A phenylalanine on one of the target's helices is the most distinctive residue of this site, a large aromatic ring among smaller hydrophobic side chains, serines and scattered charges. The target is a STAS domain-containing protein from Micrococcales, and the binder is an 88-residue minibinder.

Target: MADANSSDSPPPAVPDHSGSVHALLESGCTRLVLSGEIDLALNSELTEAVADAEAAGLPVQVDARHVTFMDSSGIALLARLASRTPGRLTLIKPPDVVRFLLEVTRIGEMVDIVDSVVPAPAAPVPPDPA

Starting binder: SGKSPEELLKEANDLINEVFRKALKMKNISPELKEDMKKIFEKFEKSAERYAELVLKEMTEEEREELIEELEELKEIIKEIIEEYLGN

Modelled complex:
Amino acid sequence: MADANSSDSPPPAVPDHSGSVHALLESGCTRLVLSGEIDLALNSELTEAVADAEAAGLPVQVDARHVTFMDSSGIALLARLASRTPGRLTLIKPPDVVRFLLEVTRIGEMVDIVDSVVPAPAAPVPPDPA
Amino acid sequence: SGKSPEELLKEANDLINEVFRKALKMKNISPELKEDMKKIFEKFEKSAERYAELVLKEMTEEEREELIEELEELKEIIKEIIEEYLGN
């Protein structure tokens, strides 16, 4: 139990050479900020971020503007988020590589892509049909 | 094989990533390759989710062997896609 407090130590930046994920609680949504290469090396951090988002019970906005690549594990994370959190998953400014991967998988049908940070929707928005 | 499910999951992930990276360079992929990419991704997604759940609840021997077989089969499917479409 006491050892759980050492998670404040600096080791969380171990895989900073490839990518990162940070969860922020904002007004009416959970925002996940992804950077760099999103791959299996981040699996524990991504799994924790999904668990945190699910526990918060709010719509999720994934800020992907600084993602340089996302592999199958990252796409699988987006699928888990979309299925386990309320509303449609919002994906902010994904780069072309992420857009391509969403097209070749079925996950693009589960997400709304936007070009700017969007407040959590207060009412149903007419979505693009997936 | 004596590989753990964790090792096999990483190997399958590496193989799928190879498919994805090569397909990105093609810009225009065939409908057949696109459908195969969807299928291997779906299989990988289910296996990765299953693995994460089983780690949390302590995997039984039977569950471990089923996941190993599933991942070994998936790896072979991905290798065939690489050979067929991507010039290995």

All structures and binding outcomes here are computed predictions, not measurements.

That ring, the target's F100, lies against the binder's A23, L24 and I29. The binder's first helix also reaches the target's L40, D71 and S72, while its second runs from E103 and V104 across I75 to R80 and R84. Each variant is compared with the working design, the best so far.

## L24M

L24, in the binder's first helix, packs against the target's F100. Can L24M be regarded as beneficial? No, it is inconsequential for predicted binding. The variant has no reliable pose, so the methionine's contacts are unknown. Leucine stays.

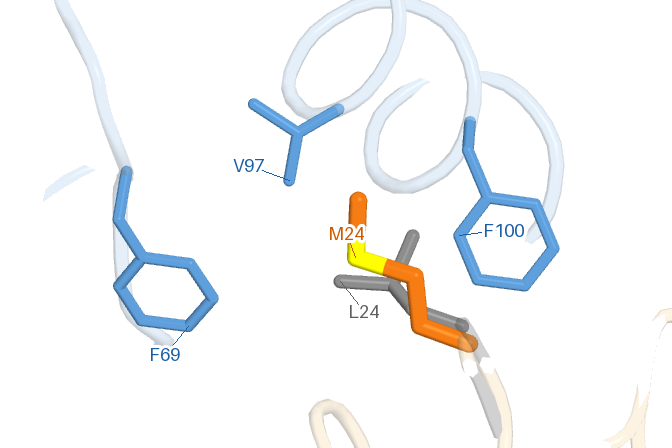
L24M laid onto the earlier pose near the target's F69, V97 and F100, with the old side chain gray, the new one orange and target residues blue. Throughout, dashed lines are the polar contacts of just the one model drawn; a bond that most other predictions lack is treated as absent in the text.

## K10P

The binder's K10, in the first helix, only grazes the target's L40. True or false: K10P weakens binding? False; predicted binding barely shifts. Proline makes no consistent target contact, but lysine probably offered little to lose. The edit is not kept.

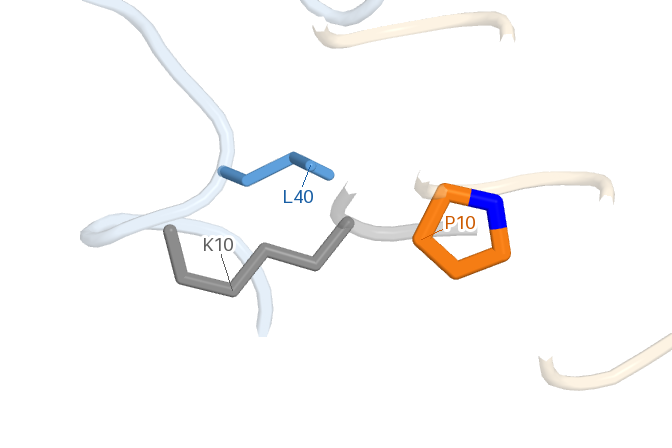
K10P beside the target's L40.

## K38R

K38, in the binder's second helix, brushes the target's V104 and T105. What should we expect from K38R? Binding is likely improved, and this becomes the working design.

Arginine packs against the target's R106 despite their like charges. The flat ends of two arginines can stack, which may outweigh the repulsion. The gain comes even though the binder's F41 and E45 lose packing on the target's A76, and F44 on S73.

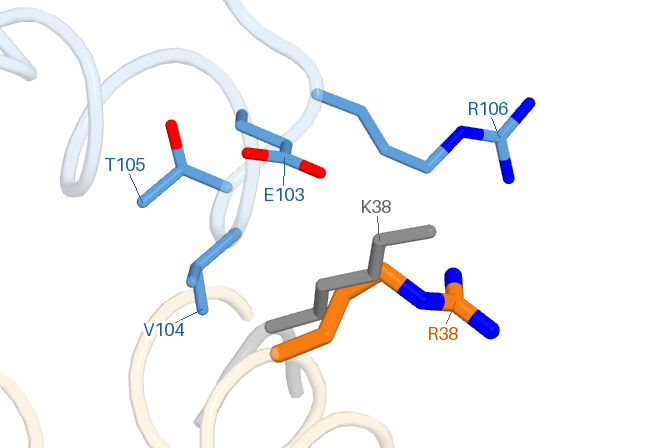
K38R with the target's E103, V104, T105 and R106.

## F20T

The binder's F20, in the first helix, rests on the target's L101. Would you regret ordering F20T? Not really; predicted binding is about unchanged. Threonine touches the target's F69, F100 and L101, and the binder's F41 now reaches L101 too, so repacking may make up for the missing ring. Phenylalanine stays.

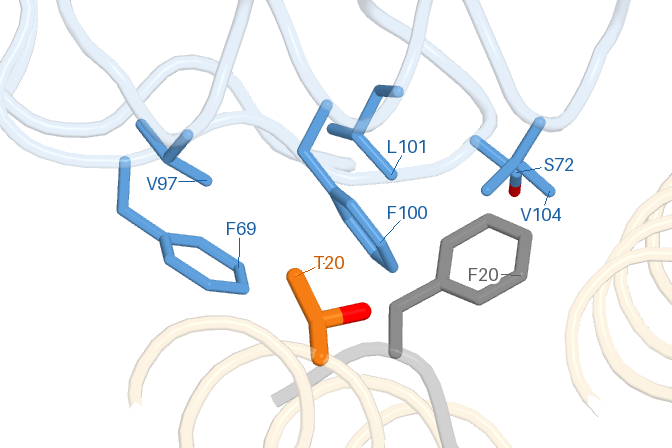
F20T among the target's F69, F100 and L101.

## F44S

F44, in the binder's second helix, leans on the target's S72. How should F44S rank? Level with the working design in predicted binding. Serine has no lasting target contact, which suggests that a ring against this small polar residue adds little. The edit is set aside.

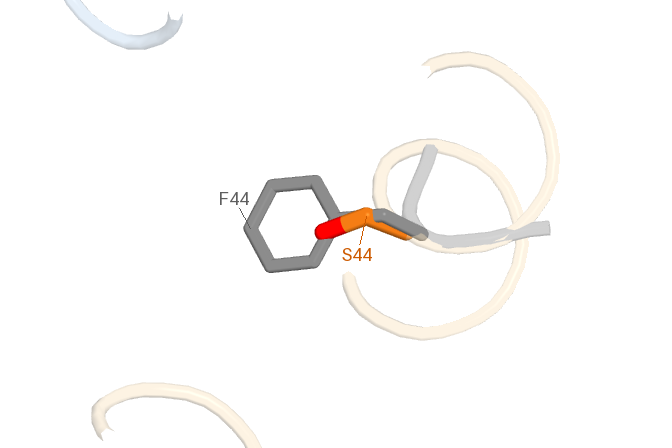
F44S, with the old binder laid onto the new pose and no target residue close enough to draw.

## N17K

The binder's N17, in the first helix, packs against the target's F69 and D71 and hydrogen-bonds to the backbone of S72. Is N17K a gain, a loss or a wash? A predicted loss, so it is dropped. The pose is uncertain, but a long, charged side chain may fit poorly here, even with the acidic D71 nearby.

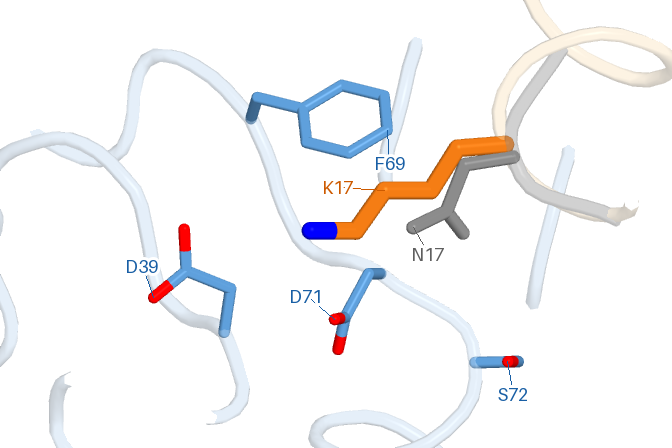
N17K laid onto the earlier pose near the target's D39, F69, D71 and S72.

## F20Q

Can F20Q, replacing the binder's ring against the target's L101, be called beneficial? No, it is strongly detrimental to predicted binding and is discarded. No dependable pose emerges. Glutamine may push a polar amide into hydrophobic surroundings, where the shorter threonine could fit.

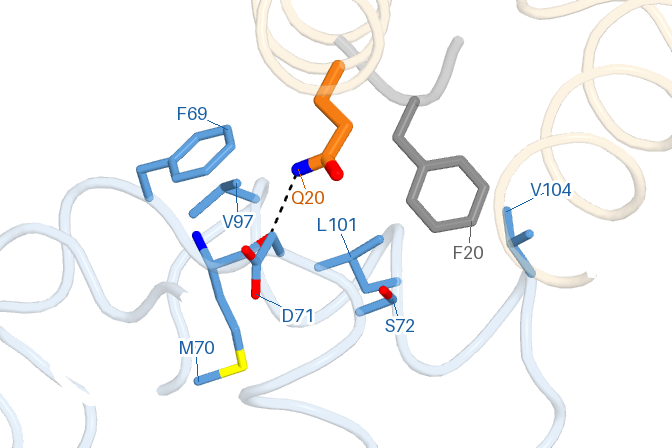
F20Q near the target's F69, M70, V97 and L101.

## F41Y

F41, in the binder's second helix, nestles among the target's S72, I75, T105 and I107. True or false: F41Y weakens binding? True, it is predicted to be weaker, and phenylalanine stays. Without a trustworthy pose we can only infer that the added hydroxyl lacks room or a partner in this largely nonpolar pocket.

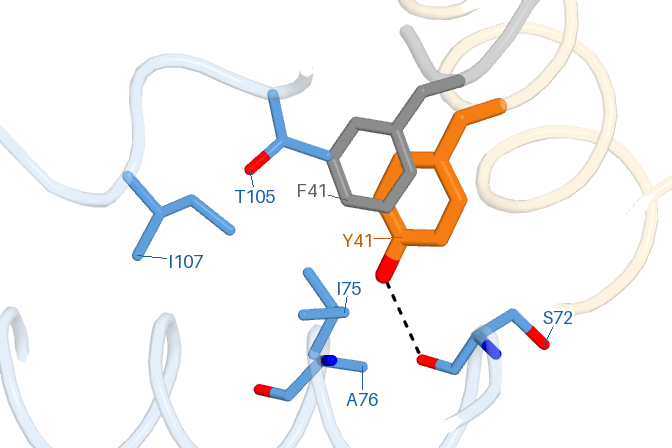
F41Y with the target's S72, I75, T105 and I107.

## F20L

F20L puts an aliphatic side chain where the binder's ring meets the target's L101. What is the expected outcome? Binding is likely impaired, so the edit is dropped. The pose is unresolved. Since threonine is tolerated while leucine and glutamine are not, shape may matter as much as hydrophobicity.

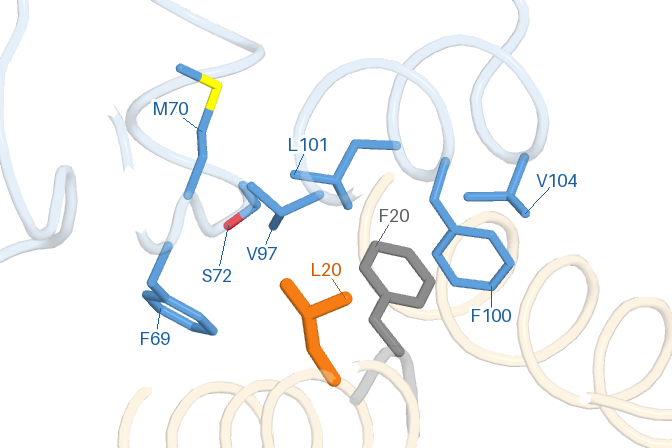
F20L near the target's F69, F100, L101 and V104.

## K10L

The binder's K10 still just skims the target's L40. Is K10L an order you would regret? Not really; computed binding holds steady. Leucine also only skims L40, apparently too lightly to profit from a hydrophobic partner. The binder's I16 gains packing on the target's S72, and F41 on A76, but the working design stands.

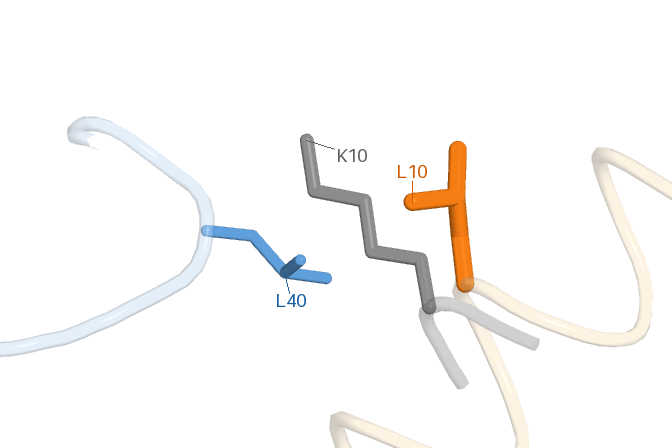
K10L beside the target's L40.

## N13G

N13, in the binder's first helix, packs on the target's L40 and hydrogen-bonds to D71 and S72. Where should N13G rank? Below the working design in predicted binding, so asparagine stays. No firm pose is available, but glycine cannot make those side-chain hydrogen bonds and may also loosen the helix.

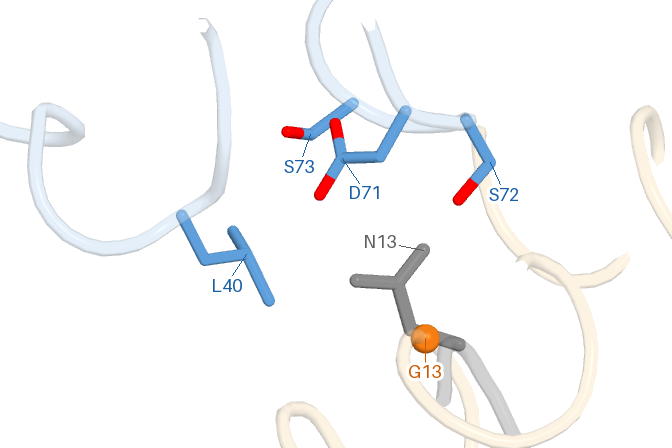
N13G with the target's L40, D71, S72 and S73.

## F41S

F41S shrinks the binder's side chain lodged among the target's S72, I75, T105 and I107. Gain, loss or wash? A loss in predicted binding, and it is not kept. The pose is again unsure, though serine would probably leave the pocket unfilled. Together with tyrosine, this suggests a need for snug, nonpolar bulk.

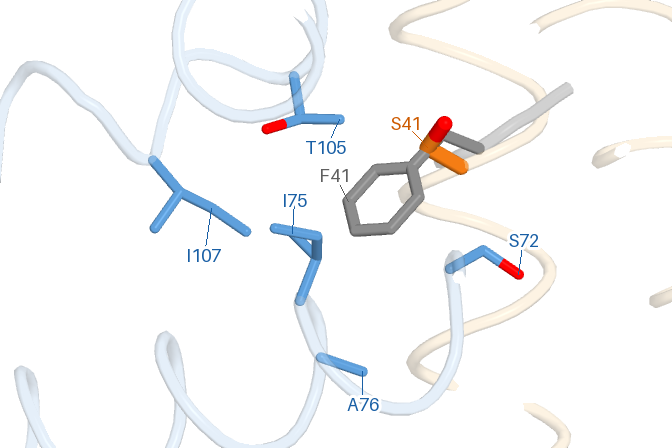
F41S with the target's S72, I75, T105 and I107.

## K10P with R38 present

K10P returns, now on a binder carrying K38R, again replacing a lysine that grazes the target's L40. Is it beneficial here? No, it is inconsequential for modelled binding. Proline brushes L40, while the binder's I16, F20 and F41 gain packing on the target's S72, T105 and A76, respectively. Position 10 seems peripheral, and lysine stays.

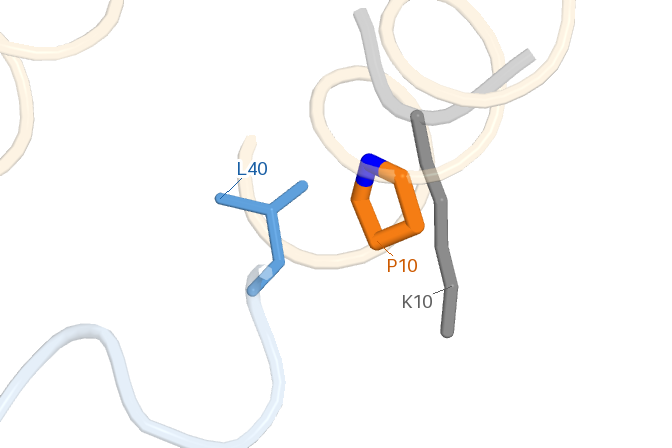
K10P beside the target's L40.

## E45F

E45, in the binder's second helix, makes only glancing contact with the target's A76 and A79. True or false: E45F weakens binding? False; predicted binding strengthens, and E45F joins K38R in the working design.

The ring packs on both alanines, whose methyl groups probably suit it better than a carboxylate. Elsewhere, the binder's F41 regains the target's A76, K10 packs on L40, and N13 hydrogen-bonds to the backbone of S73.

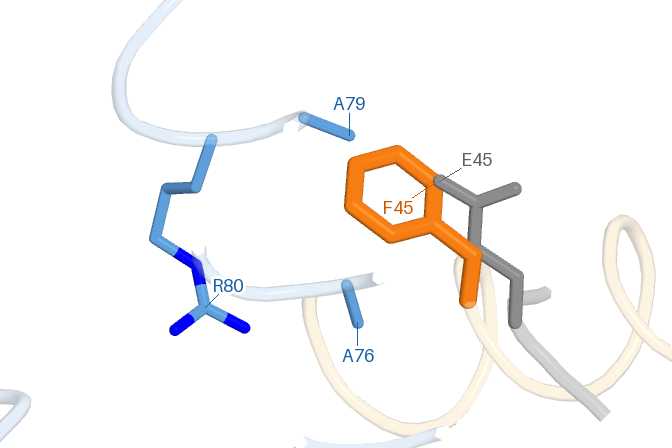
E45F with the target's A76, A79 and R80.

## A23S

A23, in the binder's first helix, sits against the target's F100. What should we expect from A23S? Binding is likely comparable. Serine keeps that contact, presumably because it is nearly as small, and its hydroxyl brings no evident benefit. Alanine stays.

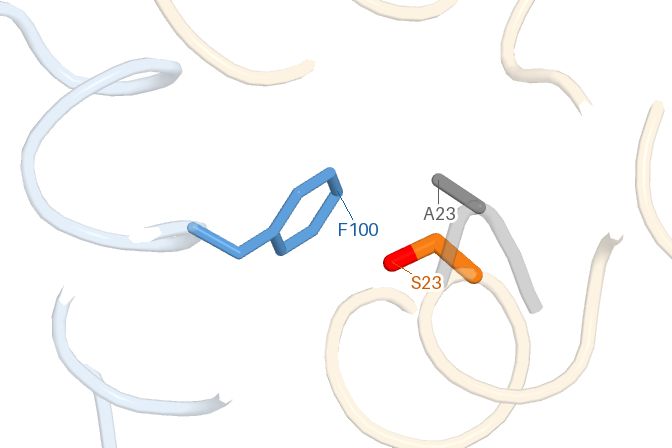
A23S against the target's F100.

## N17A

In the current working design, the binder's N17 packs on the target's D71 and hydrogen-bonds to both D71 and the backbone of S72. Would you regret ordering N17A? No, it greatly improves predicted binding and is carried forward.

Alanine packs on the target's F69, and the binder's F20 gains F69 and D71. The binder's N13 trades its hydrogen bond to the S72 side chain for one to the backbone, while R38 loses packing on the target's T105. A small, helix-favoring residue may let the first helix settle against this loop, which would also fit lysine's poor showing.

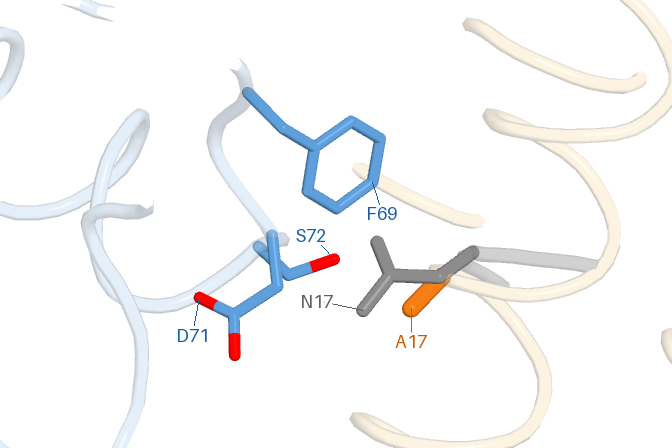
N17A with the target's F69, D71 and S72.

## The resulting design

The best design overall carries N17A/K38R/E45F. Its predicted binding is far better than the starting design's, and its interface is modelled with confidence.

Final binder: SGKSPEELLKEANDLIAEVFRKALKMKNISPELKEDMRKIFEKFFKSAERYAELVLKEMTEEEREELIEELEELKEIIKEIIEEYLGN

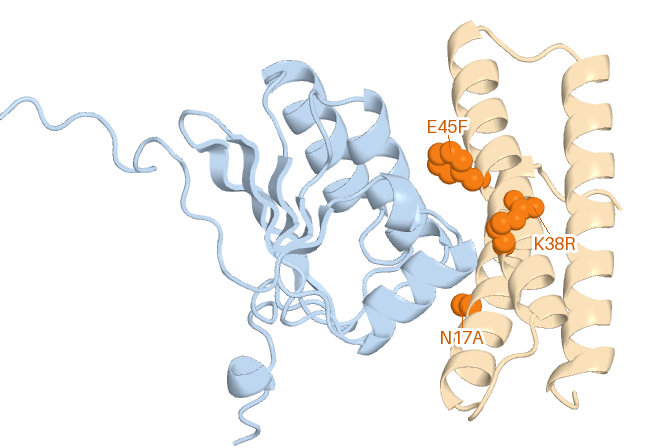
The whole final complex, with the target pale blue, the binder pale orange and the side chains that differ from the start as orange spheres.

## What this target wants

On the binder's first helix, the predictions favor asparagine at 13, hydrogen-bonding to the target's D71 and the backbone of S72 and S73, and a small alanine at 17 against F69. Position 20 accepts phenylalanine or threonine near the target's F69 and L101. The binder's A23, L24, I29 and M37 give the target's F100 a nonpolar cover.

On the second helix, they favor phenylalanine at 41 against the target's I75, T105 and I107, another at 45 over A76 and A79, and arginine at 38 alongside R106. The final model also has salt bridges, untested by edits, from the binder's R21 to the target's E37, K34 to E103, and E49 to R80 and R84.

Binder positions 10, 23, 24 and 44 tolerate the substitutions tried. The predictions argue against glycine at 13, lysine at 17, leucine and especially glutamine at 20, and tyrosine or serine at 41.